The target was a PilZ domain-containing protein from Geobacteraceae.

Target sequence: MQEKRSFSRVGFRVSALVQSEDVVLKGEVRDLSLHGLYLETDQQIPIGAPVEVTIYLTDTEDPVVINVSGSVARSMPGGIGCIFEKMDVESFAHLRSVISYQGGDESKVMAEFAAFAAAKSHHV

Starting nanobody, numbered sequentially along the chain: QVQLQESGGGLVQPGSSLRLSCAASGFTLEDNYMHWVRQAPGKGPEWVSSISGVRGITNYATSVKGRFSISRDNPSKTLYLQMNSLRPEDSAVYYCARLFVDLTGPPHSPLIYRGQGTQVTVSS

The two are predicted to dock like this:
């Protein structure tokens, strides 16, 4: 079971931008986990639609952000649920640190990445 | 769309220096964590170094720390790896890469998006 987020404990609300094609939604984040989020919004995006999500973890001039590709898993009055499918390694380290209250040690994450046995390379 | 092209490799003697270049296009270089990864024949990919997006924070594998230096030039959209005091064990194909985590199933698995690579051969 994923641990519920620590953002309610830091005294400010986490927000996110969700982009699907030409539509950009902003809202407050609920139920953040390693697998997804729920975004409070009065707008809807069709279930299954691919999305690009930017989550703002700090409220500063140069915020810590999480960038993740995913899709809409739920679309309801009052909000949408997104499932995470792919994120850069830096975003993954930040999200893991926030969810588990463990420090975001980028060198440790890179070492763990190198230990993966079945990496699939994409030649671009 | 996204393209990465490595260059600057060659055949050199131990103790020599080389500077690798990576031309990047189709994304904003300064907004992305960038990596150098190398692969010797018959071995899996090995992470070498990274540079963070906005802040330009660098990290290195223990095997290269103190000898290699990652940098970038955002106006020219070019990533560099300065390699000093080269050793025979540094021989490999070197790739510049974007690293992601595939979250669509347990276990989470690495994704390496890289160019064609540039060969570095260190032999006496």
């Amino acid at each position: 079971m994923q641990e519920k987020r620590s953002f309610s404990r830091v005294g400010f609300r986490v927000s996110a931008l969700v982009q699907s094609e030409d539509v950009v939604l902003k809202g407050e984040v609920r139920d953040l986990s390693l697998h997804g989020l729920y975004l409070e919004t009065d707008q809807q995006i069709p279930i299954g639609a691919p999305v690009e999500v930017t989550i703002y973890l700090t409220d500063t001039e140069d915020p810590v952000v999480i960038n993740v590709s995913g899709s809409v898993a739920r679309s309801m009055p009052g909000g949408i649920g997104c499932i995470f499918e792919k994120m850069d390694v830096e975003s993954f380290a930040h999200l893991r640190s926030v969810i588990s209250y463990q420090g975001g040690d980028e060198s440790k994450v890179m070492a763990e990445f190198a230990a993966f046995a079945a990496a699939k390379s994409h030649h671009v | 769309q996204v393209q990465l092209q490595e260059s600057g490799g060659g055949l050199v003697q131990p103790g020599s220096s080389l500077r690798l270049s990576c031309a990047a296009s189709g994304f904003t270089l300064e907004d992305n964590y960038m990596h150098w990864v190398r692969q010797a024949p018959g071995k899996g990919p090995e992470w070498v170094s990274s540079i963070s997006g906005v802040r330009g924070i660098t990290n290195y594998a223990t095997s290269v720390k103190g000898r290699f230096s990652i940098s970038r030039d955002n106006p020219s959209k070019t990533l560099y790896l300065q390699m000093n005091s080269l050793r025979p064990e540094d021989s490999a194909v070197y790739y510049c890469a974007r690293l992601f985590v595939d979250l669509t199933g347990p276990p989470h698995s690495p994704l390496i998006y890289r160019g064609q690579g540039t060969q570095v051969t260190v032999s006496s």

Every structure, and every gain, loss or lack of effect, was computed rather than measured.

Variant 1 changed binder leucine 99 to tyrosine, in CDR3, and the modelled interface deteriorated sharply. In the starting design, which served as the parent, Leu99 lay against target Val89 and Phe113 and shared a backbone hydrogen bond with Val89. The variant could not be placed reliably, perhaps because the ring was too large for this hydrophobic site.

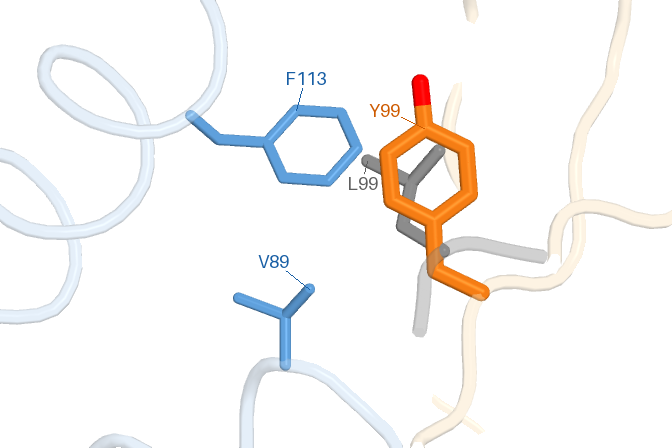
Leucine 99 to tyrosine, overlaid on the parent's pose near target Val89 and Phe113, with the old side chain gray, the new one orange and target residues blue. In every panel, a dashed line is a polar contact in that particular model; the description keeps to bonds found in a majority of the models.

Variant 2 combined leucine 99 to arginine, leucine 103 to arginine and isoleucine 112 to valine, and was computed to be highly unfavorable. Within CDR3, Leu103 had contacted target Phe84, Glu85, Met87 and Phe92, and Ile112 had met target Phe113 and Ser121. No dependable pose emerged. Burying two positive charges was a plausible cause, though no substitution was isolated.

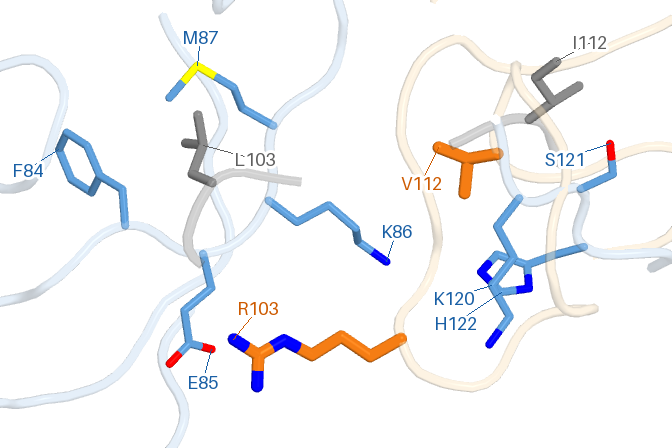
Leucine 103 to arginine and isoleucine 112 to valine, overlaid on the parent's pose beside target Phe84 to Met87 and Lys120 to His122.

With tyrosine 113 to serine, in variant 3, the modelled interface deteriorated greatly. The CDR3 tyrosine had hydrogen-bonded to target Lys86 and rested against His122 and Val124. Serine was probably too short to span these residues, and the binder's placement became uncertain.

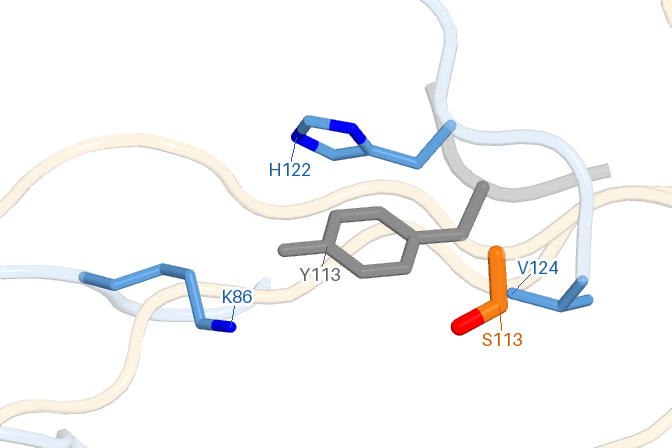
Tyrosine 113 to serine, overlaid on the parent's pose near target Lys86, His122 and Val124.

Phenylalanine 100 to isoleucine, variant 4, was computed to be strongly unfavorable. This CDR3 ring had lain across target strand residues Lys86, Met87 and Asp88. The variant had no trustworthy pose, suggesting that hydrophobicity alone could not replace a broad, flat surface.

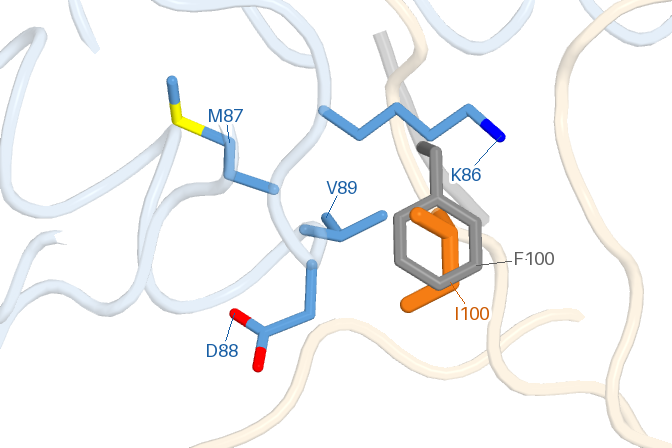
Phenylalanine 100 to isoleucine, with target Lys86, Met87, Asp88 and Val89.

Variant 5 took leucine 99 to asparagine, and the modelled interface deteriorated severely. No reliable complex was predicted. Asparagine is close to leucine in size, so its polar amide was the likely mismatch with target Val89 and Phe113.

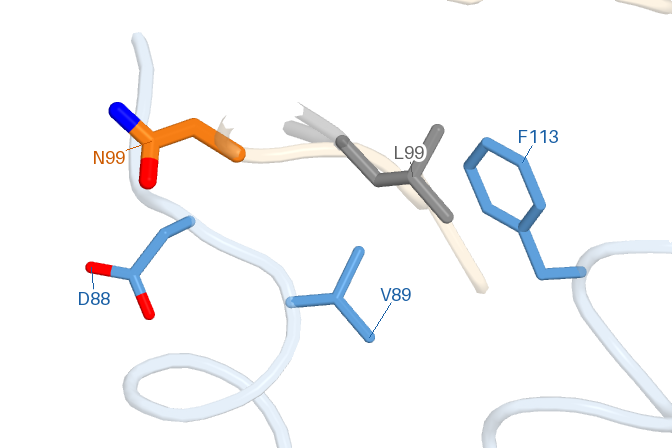
Leucine 99 to asparagine, overlaid on the parent's pose near target Asp88, Val89 and Phe113.

In variant 6, phenylalanine 100 to valine was computed to be very unfavorable. The pose was unresolved. Like isoleucine, valine branches close to the backbone and presumably covered too little of target Lys86 to Asp88.

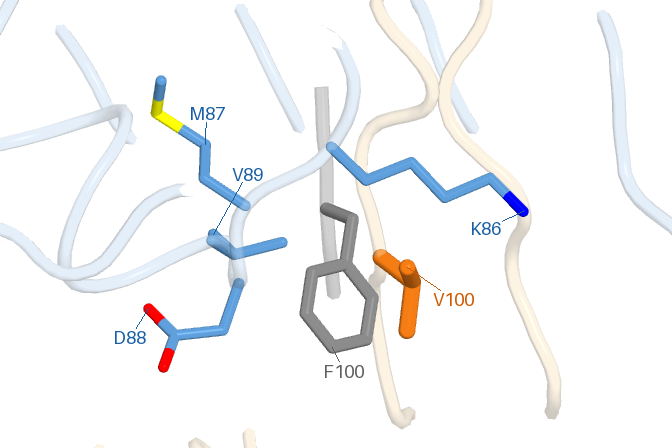
Phenylalanine 100 to valine, with target Lys86 to Val89.

Changing isoleucine 112 to tyrosine, in variant 7, caused a large deterioration of the modelled interface. Ile112 had touched target Phe113 and Ser121 while its backbone paired with Lys120 and His122. A bulky ring may have disturbed that pairing, but the pose was too uncertain to tell.

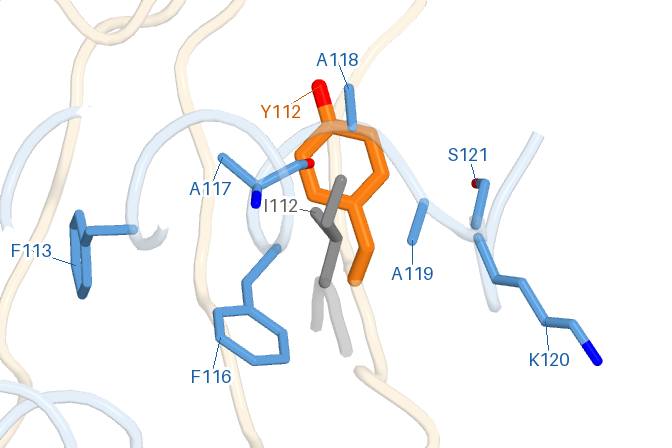
Isoleucine 112 to tyrosine, with target Phe113 and Phe116 to Ser121.

Variant 8 changed histidine 108 to proline, in CDR3, and the modelled interface improved. Both residues contacted target Phe92. Elsewhere, framework Pro45 gained a contact with target Ala118, and binder Gln116 lost its backbone hydrogen bond to target His123. These contacts did not clearly explain the gain, though proline may have stiffened the loop in a suitable shape. This variant became the parent.

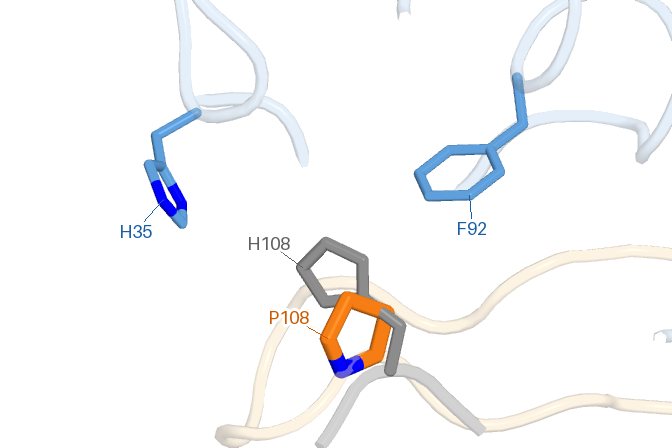
Histidine 108 to proline, with target His35 and Phe92.

Tyrosine 33 to asparagine, in CDR1 of variant 9, was computed to be favorable. Tyrosine had simply leaned on target Glu90, whereas asparagine kept the contact and added a hydrogen bond. A compact amide donor appeared to suit the carboxylate better, and the substitution was carried forward.

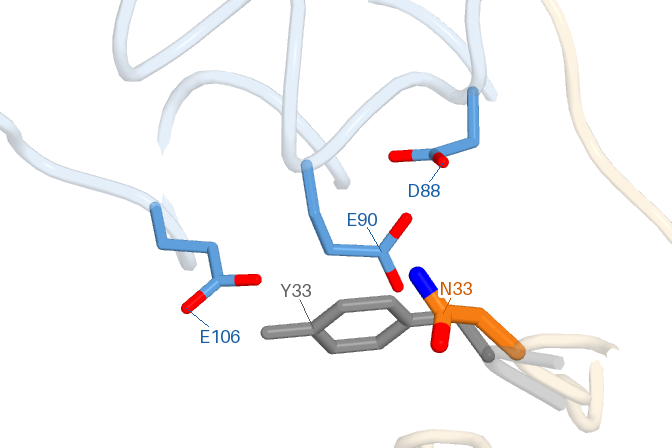
Tyrosine 33 to asparagine, with target Asp88, Glu90 and Glu106.

Variant 10 joined arginine 55 to tyrosine, proline 110 to tyrosine and tyrosine 113 to tryptophan, and the modelled interface deteriorated. In CDR2, position 55 traded a salt bridge with target Asp62 for a hydrogen bond. In CDR3, Tyr110 kept target Phe113 and Phe116 but exchanged Ala117 for Val89, while Trp113 met target Lys86 instead of His122. Binder Pro45 and Leu103 lost target Ala118 and Met87, respectively. The missing charge pair may have mattered, but the effects could not be separated.

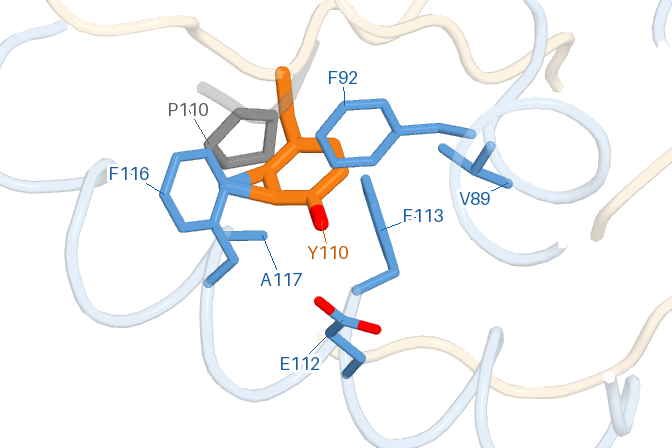
Proline 110 to tyrosine, with target residues including Val89, Phe113, Phe116 and Ala117.

Glycine 53 to alanine, valine 54 to glycine and proline 110 to leucine, together in variant 11, left the modelled interface about as good as the parent's. Neither CDR2 position, 53 or 54, engaged the target consistently before or after. Leu110 kept target Phe113, gave up Phe116 and Ala117, and formed a backbone hydrogen bond with Lys120. Gains elsewhere, including a salt bridge from binder Asp102 to target Lys120, may have been offset by lost contacts with target Ala117 and Ala118. The parent was retained.

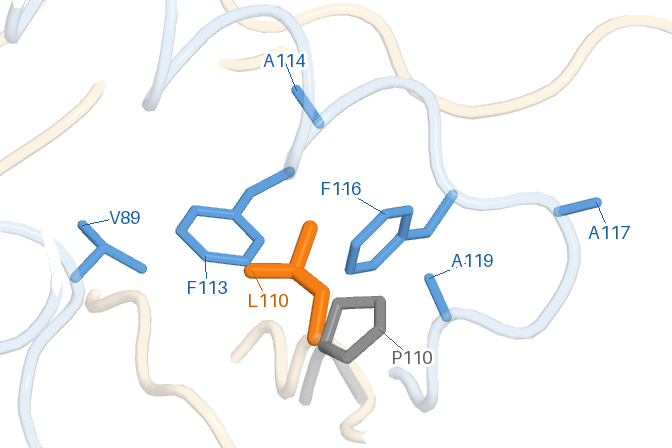
Proline 110 to leucine, with target residues including Phe113, Phe116, Ala117 and Ala119.

Variant 12 carried phenylalanine 100 to isoleucine, valine 101 to serine and leucine 111 to phenylalanine, a set computed to be highly unfavorable. In the parent's CDR3, Val101 sat among target Val89, Phe92 and Phe113, and Leu111 touched target Lys86. No credible pose remained. Serine seemed ill suited to that nonpolar cluster, but Ile100 had already been damaging alone and might have sufficed.

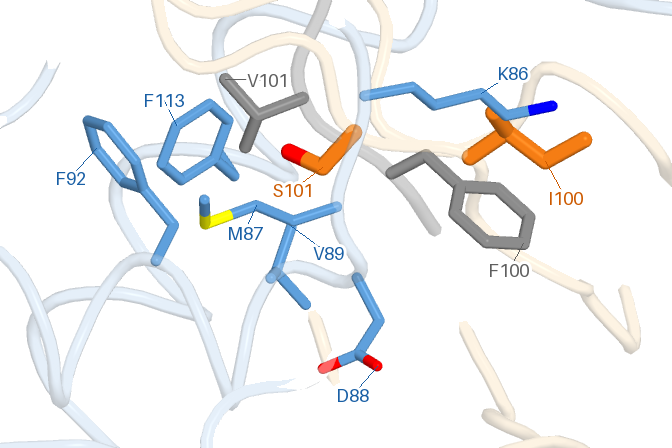
Valine 101 to serine and phenylalanine 100 to isoleucine, overlaid on the parent's pose near target Lys86 to Val89, Phe92 and Phe113.

After aspartate 102 to histidine, in CDR3 of variant 13, the modelled interface deteriorated. Both side chains only grazed target Glu85, so the contacts did not explain the result.

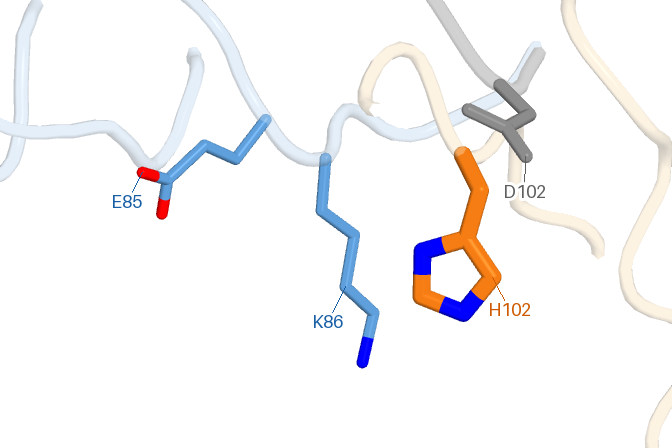
Aspartate 102 to histidine, with target Glu85 and Lys86.

Variant 14, leucine 111 to tryptophan, was computed to be strongly unfavorable. The side chain's contact moved from target Lys86 to His122, and binder Tyr113 gained target Val124. The large indole may have fitted poorly between the two target strands, despite its new contact.

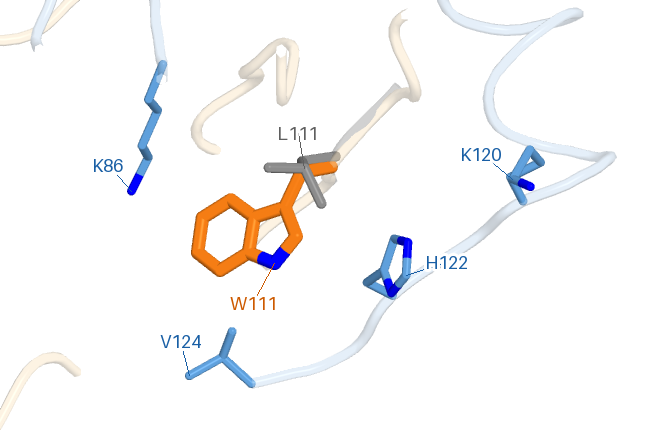
Leucine 111 to tryptophan, with target Lys86, Lys120, His122 and Val124.

Variant 15 combined histidine 35 to tyrosine, serine 109 to threonine and proline 110 to leucine, and the modelled interface improved. In CDR1, His35 had hydrogen-bonded to target Glu90 and touched Met110. Tyr35 instead lay against target Asp88 and Val89 and hydrogen-bonded to Asp88, as binder Asn33 now did too. In CDR3, Thr109 reached target Ala119 and Lys120, where serine had no lasting contact. Leu110 kept target Phe113, exchanged Phe116 and Ala117 for Met110 and Ala119, and made backbone hydrogen bonds with Ala118 and Lys120.

Binder Leu4 also gained target Val124, while packing was lost between binder Asn33, Pro45 and Leu103 and target Glu90, Ala118 and Met87, respectively. Leucine supplies a backbone NH that proline lacks, which may have extended the strand pairing. However, Leu110 had also appeared in neutral variant 11, and no single substitution could be credited. All three entered the parent.

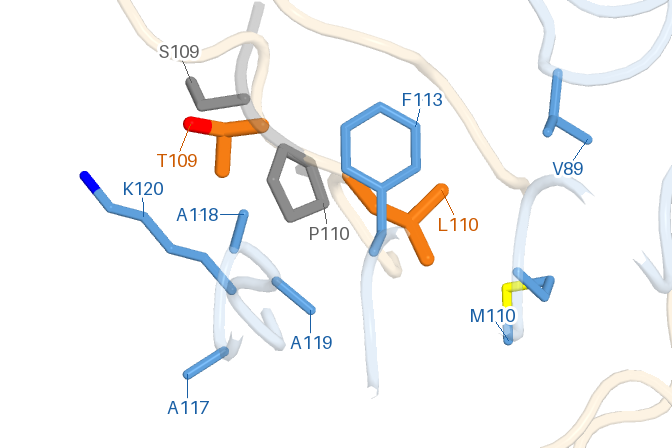
Proline 110 to leucine and serine 109 to threonine, with target residues including Met110, Phe113 and Ala117 to Lys120.

With leucine 99 to glutamate, proline 108 to glutamate and tyrosine 113 to phenylalanine, variant 16 was computed to be very unfavorable. In the parent, Leu99 contacted target Val89, Pro108 contacted target Phe113, and Tyr113 hydrogen-bonded to target Lys86. The variant could not be positioned with confidence. Charges beside nonpolar residues and the missing hydroxyl could each have contributed.

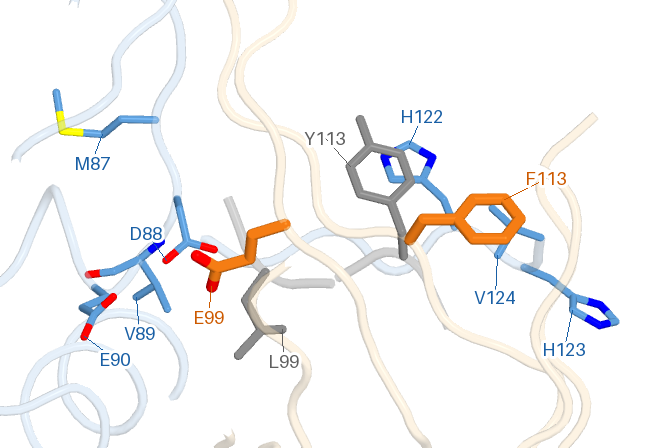
Leucine 99 to glutamate and tyrosine 113 to phenylalanine, overlaid on the parent's pose near target Met87 to Glu90 and His122 to Val124.

Variant 15 was the best overall, with a confidently predicted interface that ranked far above the start. It differed from the start by Asn33, Tyr35, Pro108, Thr109 and Leu110.

Final sequence: QVQLQESGGGLVQPGSSLRLSCAASGFTLEDNNMYWVRQAPGKGPEWVSSISGVRGITNYATSVKGRFSISRDNPSKTLYLQMNSLRPEDSAVYYCARLFVDLTGPPPTLLIYRGQGTQVTVSS

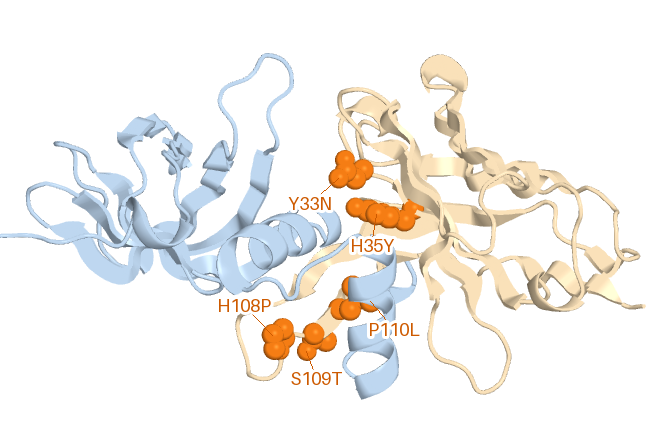
The whole final complex, with the target pale blue, the binder pale orange and side chains that differ from the start as orange spheres.

The predictions favored a CDR3 whose backbone paired with two target strands: binder residues 99, 101 and 103 along Glu85 to Val89, and residues 110 and 112, continued by framework 114, along Ala118 to Val124. The preferred binder side chains were aliphatic at Leu99, Val101, Leu103, Leu111 and Ile112 and aromatic at Phe100 and Tyr113, although 101 and 103 were changed only in combinations. The models also favored proline at 108, a small hydrogen-bond donor at 33 facing target Asp88 and Glu90, and Tyr35, Thr109 and Leu110 as a set. They supported keeping binder Asp102 and, less certainly, the Arg55 salt bridge to target Asp62. They disfavored polar or charged groups against the target's Val89, Phe92 and Phe113 patch, large rings at binder positions 99, 111 and 112, and smaller, nonaromatic replacements at 100 and 113.